# Fitting a nanobody to a Paenibacillus protein

The surface this nanobody covers is built from helices and neighboring loops, with aromatic, aliphatic and acidic side chains lying close together. It belongs to a peptidase A2 domain-containing protein from an unclassified Paenibacillus.

Target sequence, possibly a single domain: MRVQKRADINFKSFEGWTPLHVAVDISLDGTIQSGGSPGEEPTEVIKYLLDNGADITILECNGKTPIDIAKDNNSQKIINFLENY

Starting nanobody: QVQLVESGGGLVQAGGSLRLSCAASGITGEILYEGWYRQAPGKERELVAGIIVEVGISYYADSVKGRFTISRDNAKNTVYLQMNSLKPEDTAVYYCAAKIEGVPGNLYWGQGTQVTVSS

The predicted pose of the binder on its target:
Amino acid sequence: MRVQKRADINFKSFEGWTPLHVAVDISLDGTIQSGGSPGEEPTEVIKYLLDNGADITILECNGKTPIDIAKDNNSQKIINFLENY
Amino acid sequence: QVQLVESGGGLVQAGGSLRLSCAASGITGEILYEGWYRQAPGKERELVAGIIVEVGISYYADSVKGRFTISRDNAKNTVYLQMNSLKPEDTAVYYCAAKIEGVPGNLYWGQGTQVTVSS
């Protein structure tokens, strides 16, 4: 089920966050804050974004890609997923 | 200051429906993500449903797929959780959470609303 679709999958927020940056960040935050272990991060939303043209190379305002965000949080599962896509 | 206020919880019989609302106020930046989480007694808090606001993509825990629907009223900065076919296992305190631009890495949390599904 779909809520509402935006026209630009690579839209950048004021601070340069794309939907892909957000998906990586909330997967990490949700797992840690809900008591999950590293390596249990869900990648389904991340895959959907990539399949639909999300650009993994875009930098947010601190110069970080989505992979850099995953590296900052030591999430090897998300790093591997993004690097092997 | 950012405030998230949940409403719509209560007591309902199995098979029934409830609709939760979470109104956000005090927002100084764009809301990038909103989600519903729940915590049952003796269990860890778990994701129920989330929405990535800009692209309107929603996702769900396996245990609620097909029964729960997340939606958002962008004009009101309000996110909803429509809960159908409720089961006793859905009994929990439900929390809304948001990622708001300007404070990386942190979710803002509401105070929670109790949902109790009987028999």

All structures and binding outcomes here are computed, with no laboratory measurements behind them. Residues are numbered sequentially along each chain, not by an antibody scheme. Each variant is built from and compared with the baseline, the best design up to that point.

## Y59N

What happens when a CDR2 tyrosine shrinks to asparagine?

Result: The mutation is predicted to improve binding and joins the baseline. Tyrosine lies against target I26 and V45, whereas asparagine keeps V45 and trades I26 for M1. A smaller side chain may fit more easily, though these contacts do not establish why.

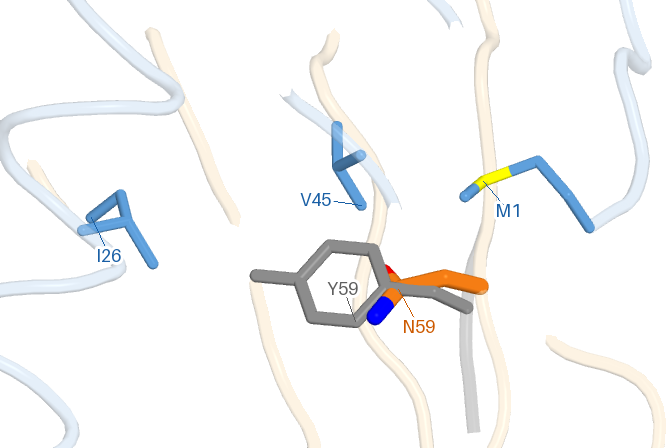
Y59N beside target M1, I26 and V45, with the old side chain gray, the new one orange and the target residues blue. The close-ups each come from a single predicted structure, whose polar contacts are dashed; the text counts only contacts that most of the models share.

## E54W and S58W

How does CDR2 respond to two tryptophans?

Result: The variant scores below the baseline and is dropped. Binder W54 keeps glutamate's contact with target F11 and adds T18, P19 and V22. Binder W58 rests on target R2 and Q4 but lacks serine's hydrogen bonds to R2, and binder K65 loses its salt bridge to target E44. The lost polar interactions may outweigh the added packing.

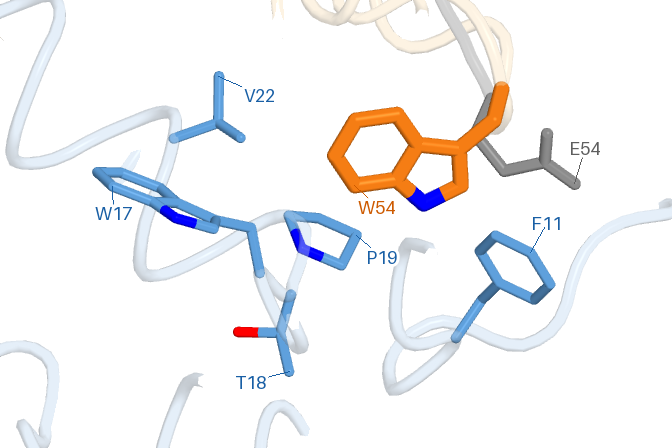
E54W with target F11, W17, T18, P19 and V22.

## I51E and G56T

What if CDR2 gains an acid and exchanges glycine for threonine?

Result: The pair is predicted to be neutral and is not kept. Binder I51 only grazes target Q4, and E51 has no stable partner. Binder T56 leans on Q4 in place of glycine's backbone hydrogen bond. The salt bridge from binder K65 disappears again, suggesting that it is dispensable.

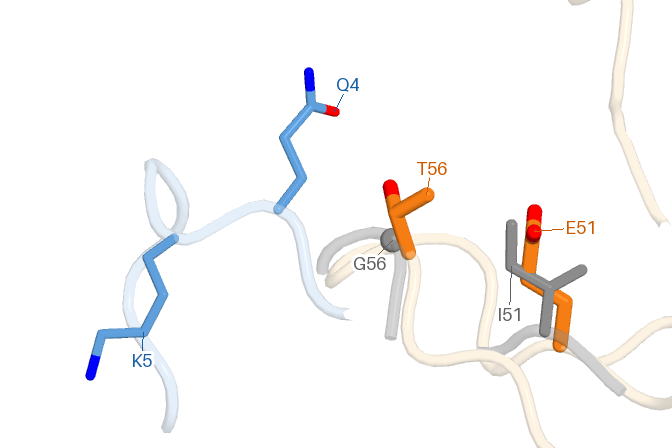
G56T and I51E with target Q4 and K5.

## E101H

Does it matter whether this CDR3 residue is glutamate or histidine?

Result: The variant scores level with the baseline, so glutamate stays. Binder E101 hydrogen-bonds to target S13 and the E15 backbone but sits near E15's negative charge. Histidine bonds to E15 and touches W17, giving up S13 and F14. Relief from repulsion may offset those losses.

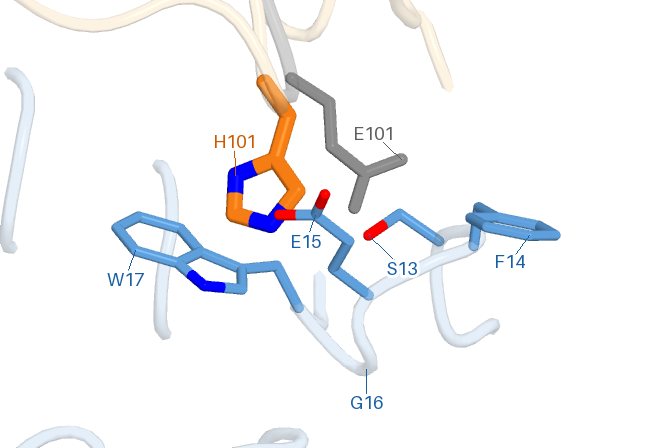
E101H with the target stretch from S13 to W17.

## Y33R and S58P

What comes of arginine in CDR1 together with proline in CDR2?

Result: The pair is predicted to be beneficial, and both mutations carry forward. Where tyrosine meets only target I26, arginine also lies along V22 and forms salt bridges with D25 and D29. The pose shifts, and binder framework Y37 gains a hydrogen bond to D29. Proline gives up serine's bonds to target R2. Charge pairing is a plausible source of the gain, although the mutations are not tested separately.

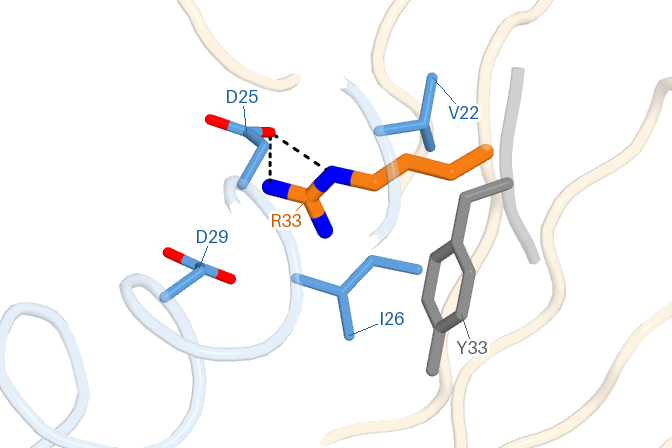
Y33R with target V22, D25, I26 and D29.

## R33Y and L107T

What if tyrosine returns to CDR1 while a CDR3 leucine becomes threonine?

Result: This variant is predicted to bind worse and is set aside. The salt bridges from binder R33 vanish, the pose moves, and binder Y37 loses target D29. Binder residue 107 only brushes D29 in either form, making arginine's removal the likelier cause.

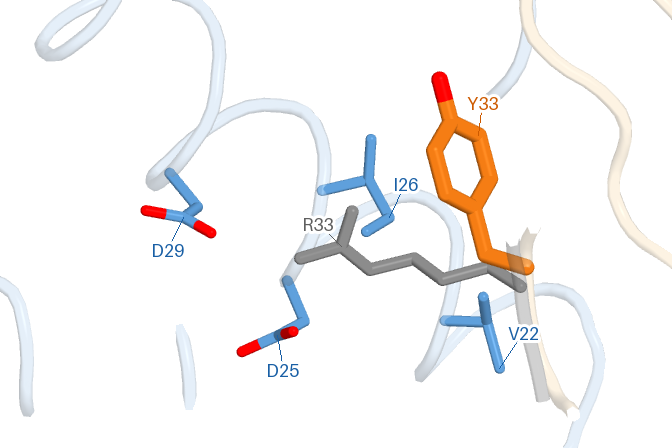
R33Y with target V22, D25, I26 and D29.

## I57P

How does proline compare with isoleucine at this CDR2 position?

Result: The mutation is predicted to be strongly deleterious, and isoleucine stays. Binder I57 nestles against target V45, Y48 and L49, while the variant cannot be placed reliably. Proline probably covers this hydrophobic patch poorly and may distort the backbone beside binder P58.

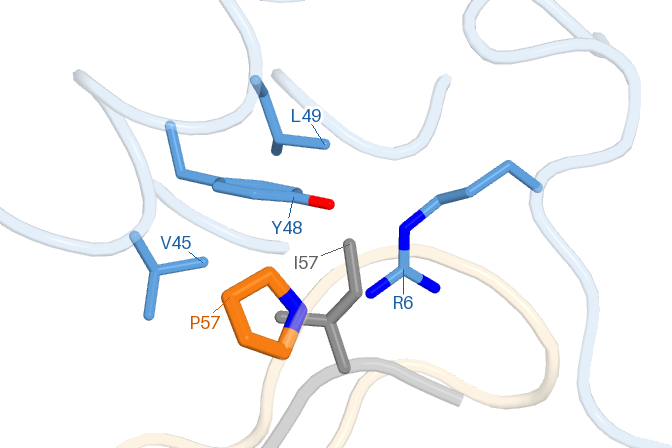
I57P laid onto the baseline's pose, with target R6, V45, Y48 and L49.

## P58I

And the opposite exchange, one residue along CDR2?

Result: The variant scores far below the baseline and is discarded. Proline just skims target V45, and isoleucine is similarly faint against M1, R2 and Q4. Such marginal contacts do not explain the drop; proline may instead help shape the loop.

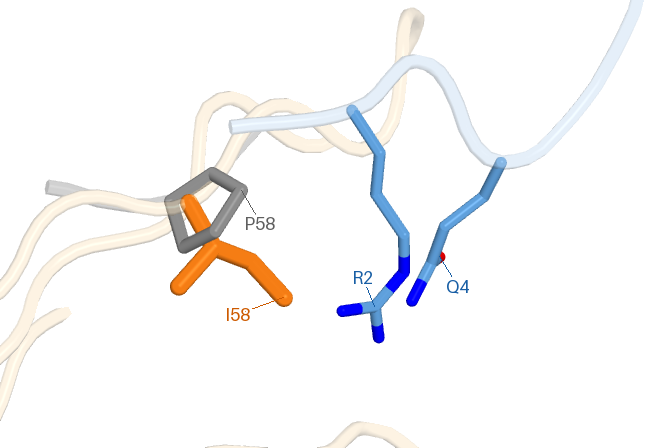
P58I with target R2 and Q4.

## V55W

What does enlarging a CDR2 valine to tryptophan do?

Result: It is computed to be highly unfavorable, so valine remains. Tryptophan retains valine's contact with target P19 and reaches R6 and F11, but binder I52 loses P19 and binder E30 loses target S13. The bulky ring may unseat other parts of the interface.

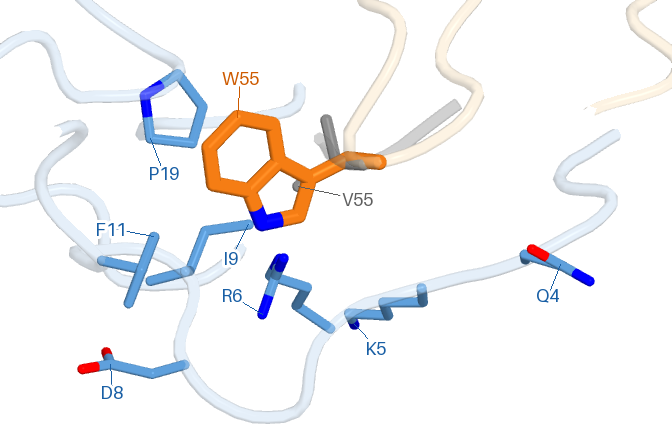
V55W with target residues including R6, F11 and P19.

## E30Y and P104N

How do tyrosine in CDR1 and asparagine in CDR3 fare together?

Result: The variant is predicted to bind better and becomes the baseline. Binder Y30 keeps glutamate's contact with target S13 and adds F11, while binder L32 regains target V22. Binder residue 104 has no persistent contact before or after. Aromatic packing may explain the gain, but an effect on CDR3 shape cannot be excluded.

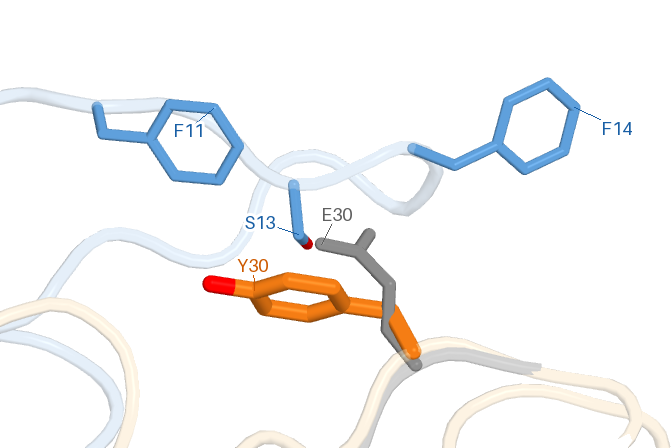
E30Y with target F11, S13 and F14.

## G56Y and P58N

What follows from replacing both glycine and proline in CDR2?

Result: The pair is predicted to impair binding and is not adopted. Binder position 56 makes no lasting target contact in either form, and position 58 stays at the fringe of target V45. The contacts offer little explanation, though glycine and proline have distinctive backbone preferences that may suit this loop.

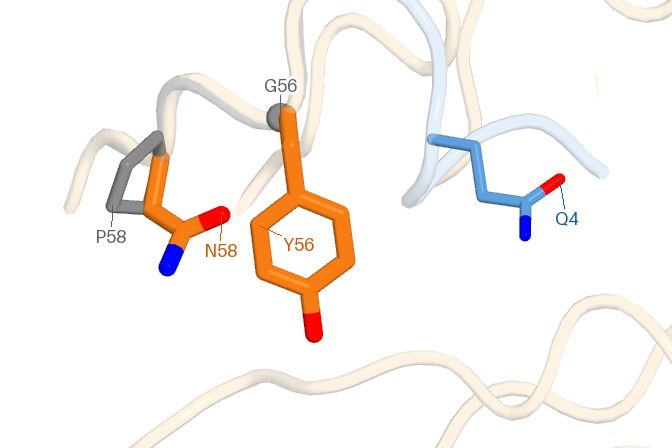
P58N and G56Y with target Q4.

## L32E and E101M

What if CDR1 gains a negative charge while CDR3 loses one?

Result: Predicted binding is far worse, and the baseline stands. In the baseline, binder L32 sits against target W17 and V22, and binder E101 hydrogen-bonds to the target loop from S13 to E15. The variant has no dependable modelled placement. Since histidine is tolerated at 101, putting a charge against L32's hydrophobic partners is the stronger suspect.

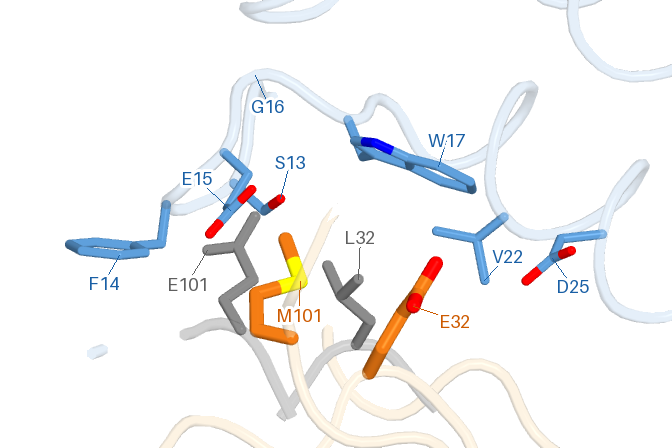
E101M and L32E with target residues including S13, E15, W17 and V22.

## R33Y and N59Y

What is the effect of restoring these starting tyrosines in CDR1 and CDR2?

Result: The combination is predicted to be strongly deleterious and is rejected. Both rings meet target I26, and Y59 presses on target V45, which asparagine only grazes. Arginine's salt bridges disappear, as does the bond from binder Y37 to target D29. The outcome fits the earlier preferences at both positions.

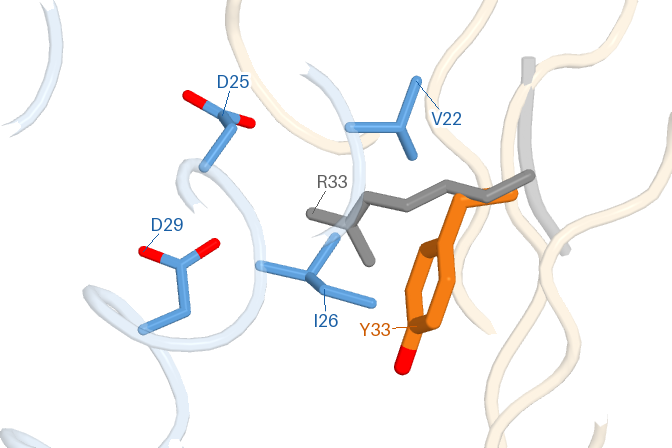
R33Y with target V22, D25, I26 and D29.

## L32F and G102S

How do larger residues at these CDR1 and CDR3 sites perform?

Result: The variant scores below the baseline, and neither mutation is kept. Phenylalanine preserves leucine's contacts with target W17 and V22 and adds S13. Serine loses glycine's backbone hydrogen bond to target E15. Either that loss or the ring's bulk could be responsible.

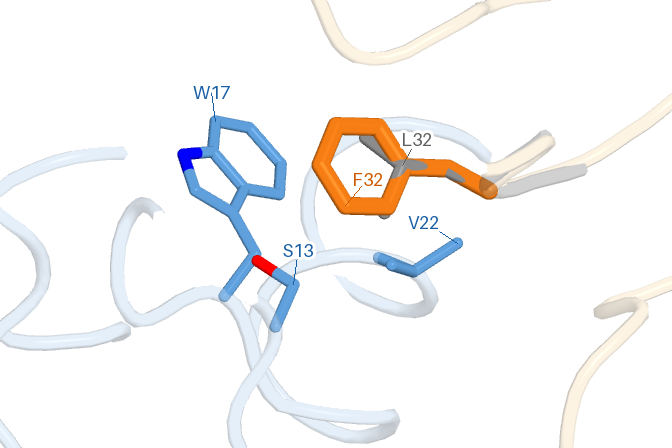
L32F with target S13, W17 and V22.

## V55Y and N59I

What happens when CDR2 takes on tyrosine and isoleucine?

Result: The pair is computed to be unfavorable, leaving the baseline unchanged. Binder Y55 keeps target P19, adds R6 and hydrogen-bonds to the D8 backbone. Binder I59 replaces asparagine's light touch with packing against target A23, I26, P42 and V45. However, binder Y30 and E54 lose target F11, and binder I57 loses target Y48. As with V55W, new contacts seem to displace useful ones.

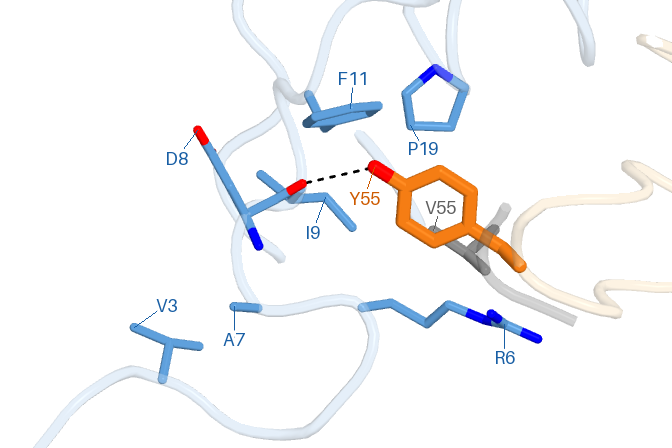
V55Y with target residues including R6, D8, F11 and P19.

## E54K and I57K

What do two lysines do in CDR2?

Result: They are predicted to impair binding severely and are dropped. Binder E54 ordinarily touches target F11, and binder I57 covers target M1, V45, Y48 and L49. The variant's position on the target is uncertain. Charge on the hydrophobic patch under I57 is a likely problem, though E54K may contribute.

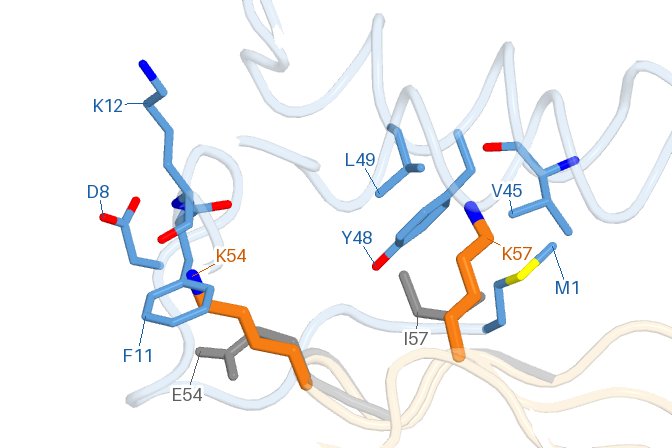
I57K and E54K laid onto the baseline's pose, with target residues including F11, V45, Y48 and L49.

## Y30L and I52L

How does leucine serve at these CDR1 and CDR2 positions?

Result: The variant scores far below the baseline and is not retained. Binder L30 still meets target F11 and S13, but without an aromatic ring. Binder L52 keeps target V22 and A23 while exchanging P19 and I26 for V45, and binder G102 loses its bond to target E15. Shape appears to matter beyond hydrophobicity, though neither mutation can be singled out.

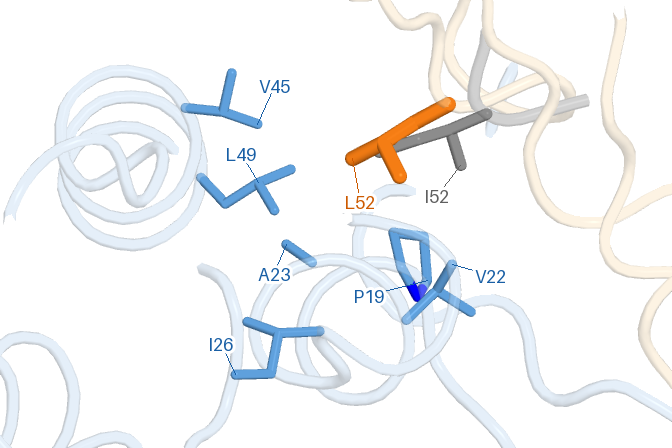
I52L with target P19, V22, A23, I26, V45 and L49.

## The design with E30Y, Y33R, S58P, Y59N and P104N

The best design carries these five mutations and is predicted to bind far better than the starting nanobody, with a confidently modelled interface.

Final sequence: QVQLVESGGGLVQAGGSLRLSCAASGITGYILREGWYRQAPGKERELVAGIIVEVGIPNYADSVKGRFTISRDNAKNTVYLQMNSLKPEDTAVYYCAAKIEGVNGNLYWGQGTQVTVSS

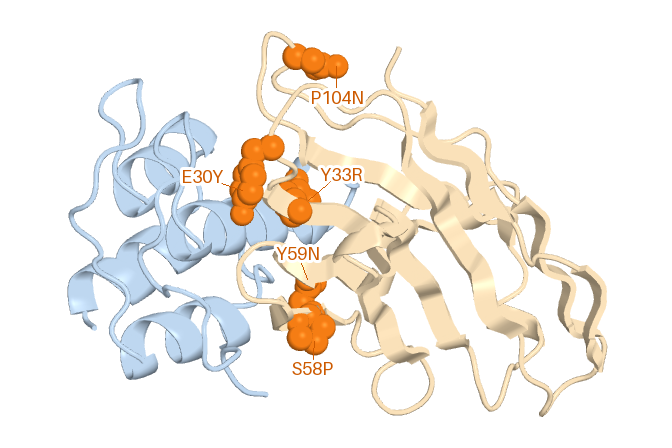
The whole final complex, with the target pale blue, the binder pale orange and side chains that differ from the start as orange spheres.

## What does this target want from a binder?

The predictions favor closely fitted hydrophobic side chains with positive charge beside them. Binder L32 covers target W17 and V22, binder I52 covers P19, V22, A23 and I26, and binder I57 covers M1, V45, Y48 and L49. Binder R33 pairs with target D25 and D29, supported by binder K99 at D25 and Y37 at D29.

Around this core, the favored binder has an aromatic residue at 30 beside target F11, compact valine at 55, proline at 58 and asparagine at 59. Binder G102 offers a backbone hydrogen bond to target E15, while position 101 accepts glutamate or histidine about equally.

The predictions argue against proline at 57, isoleucine at 58 and large rings at 55 or 59. From paired mutations only, they also discourage charge at 32 or 57 and the removal of R33. Extra contacts from a larger side chain are a poor guide to predicted binding when established ones are lost in exchange.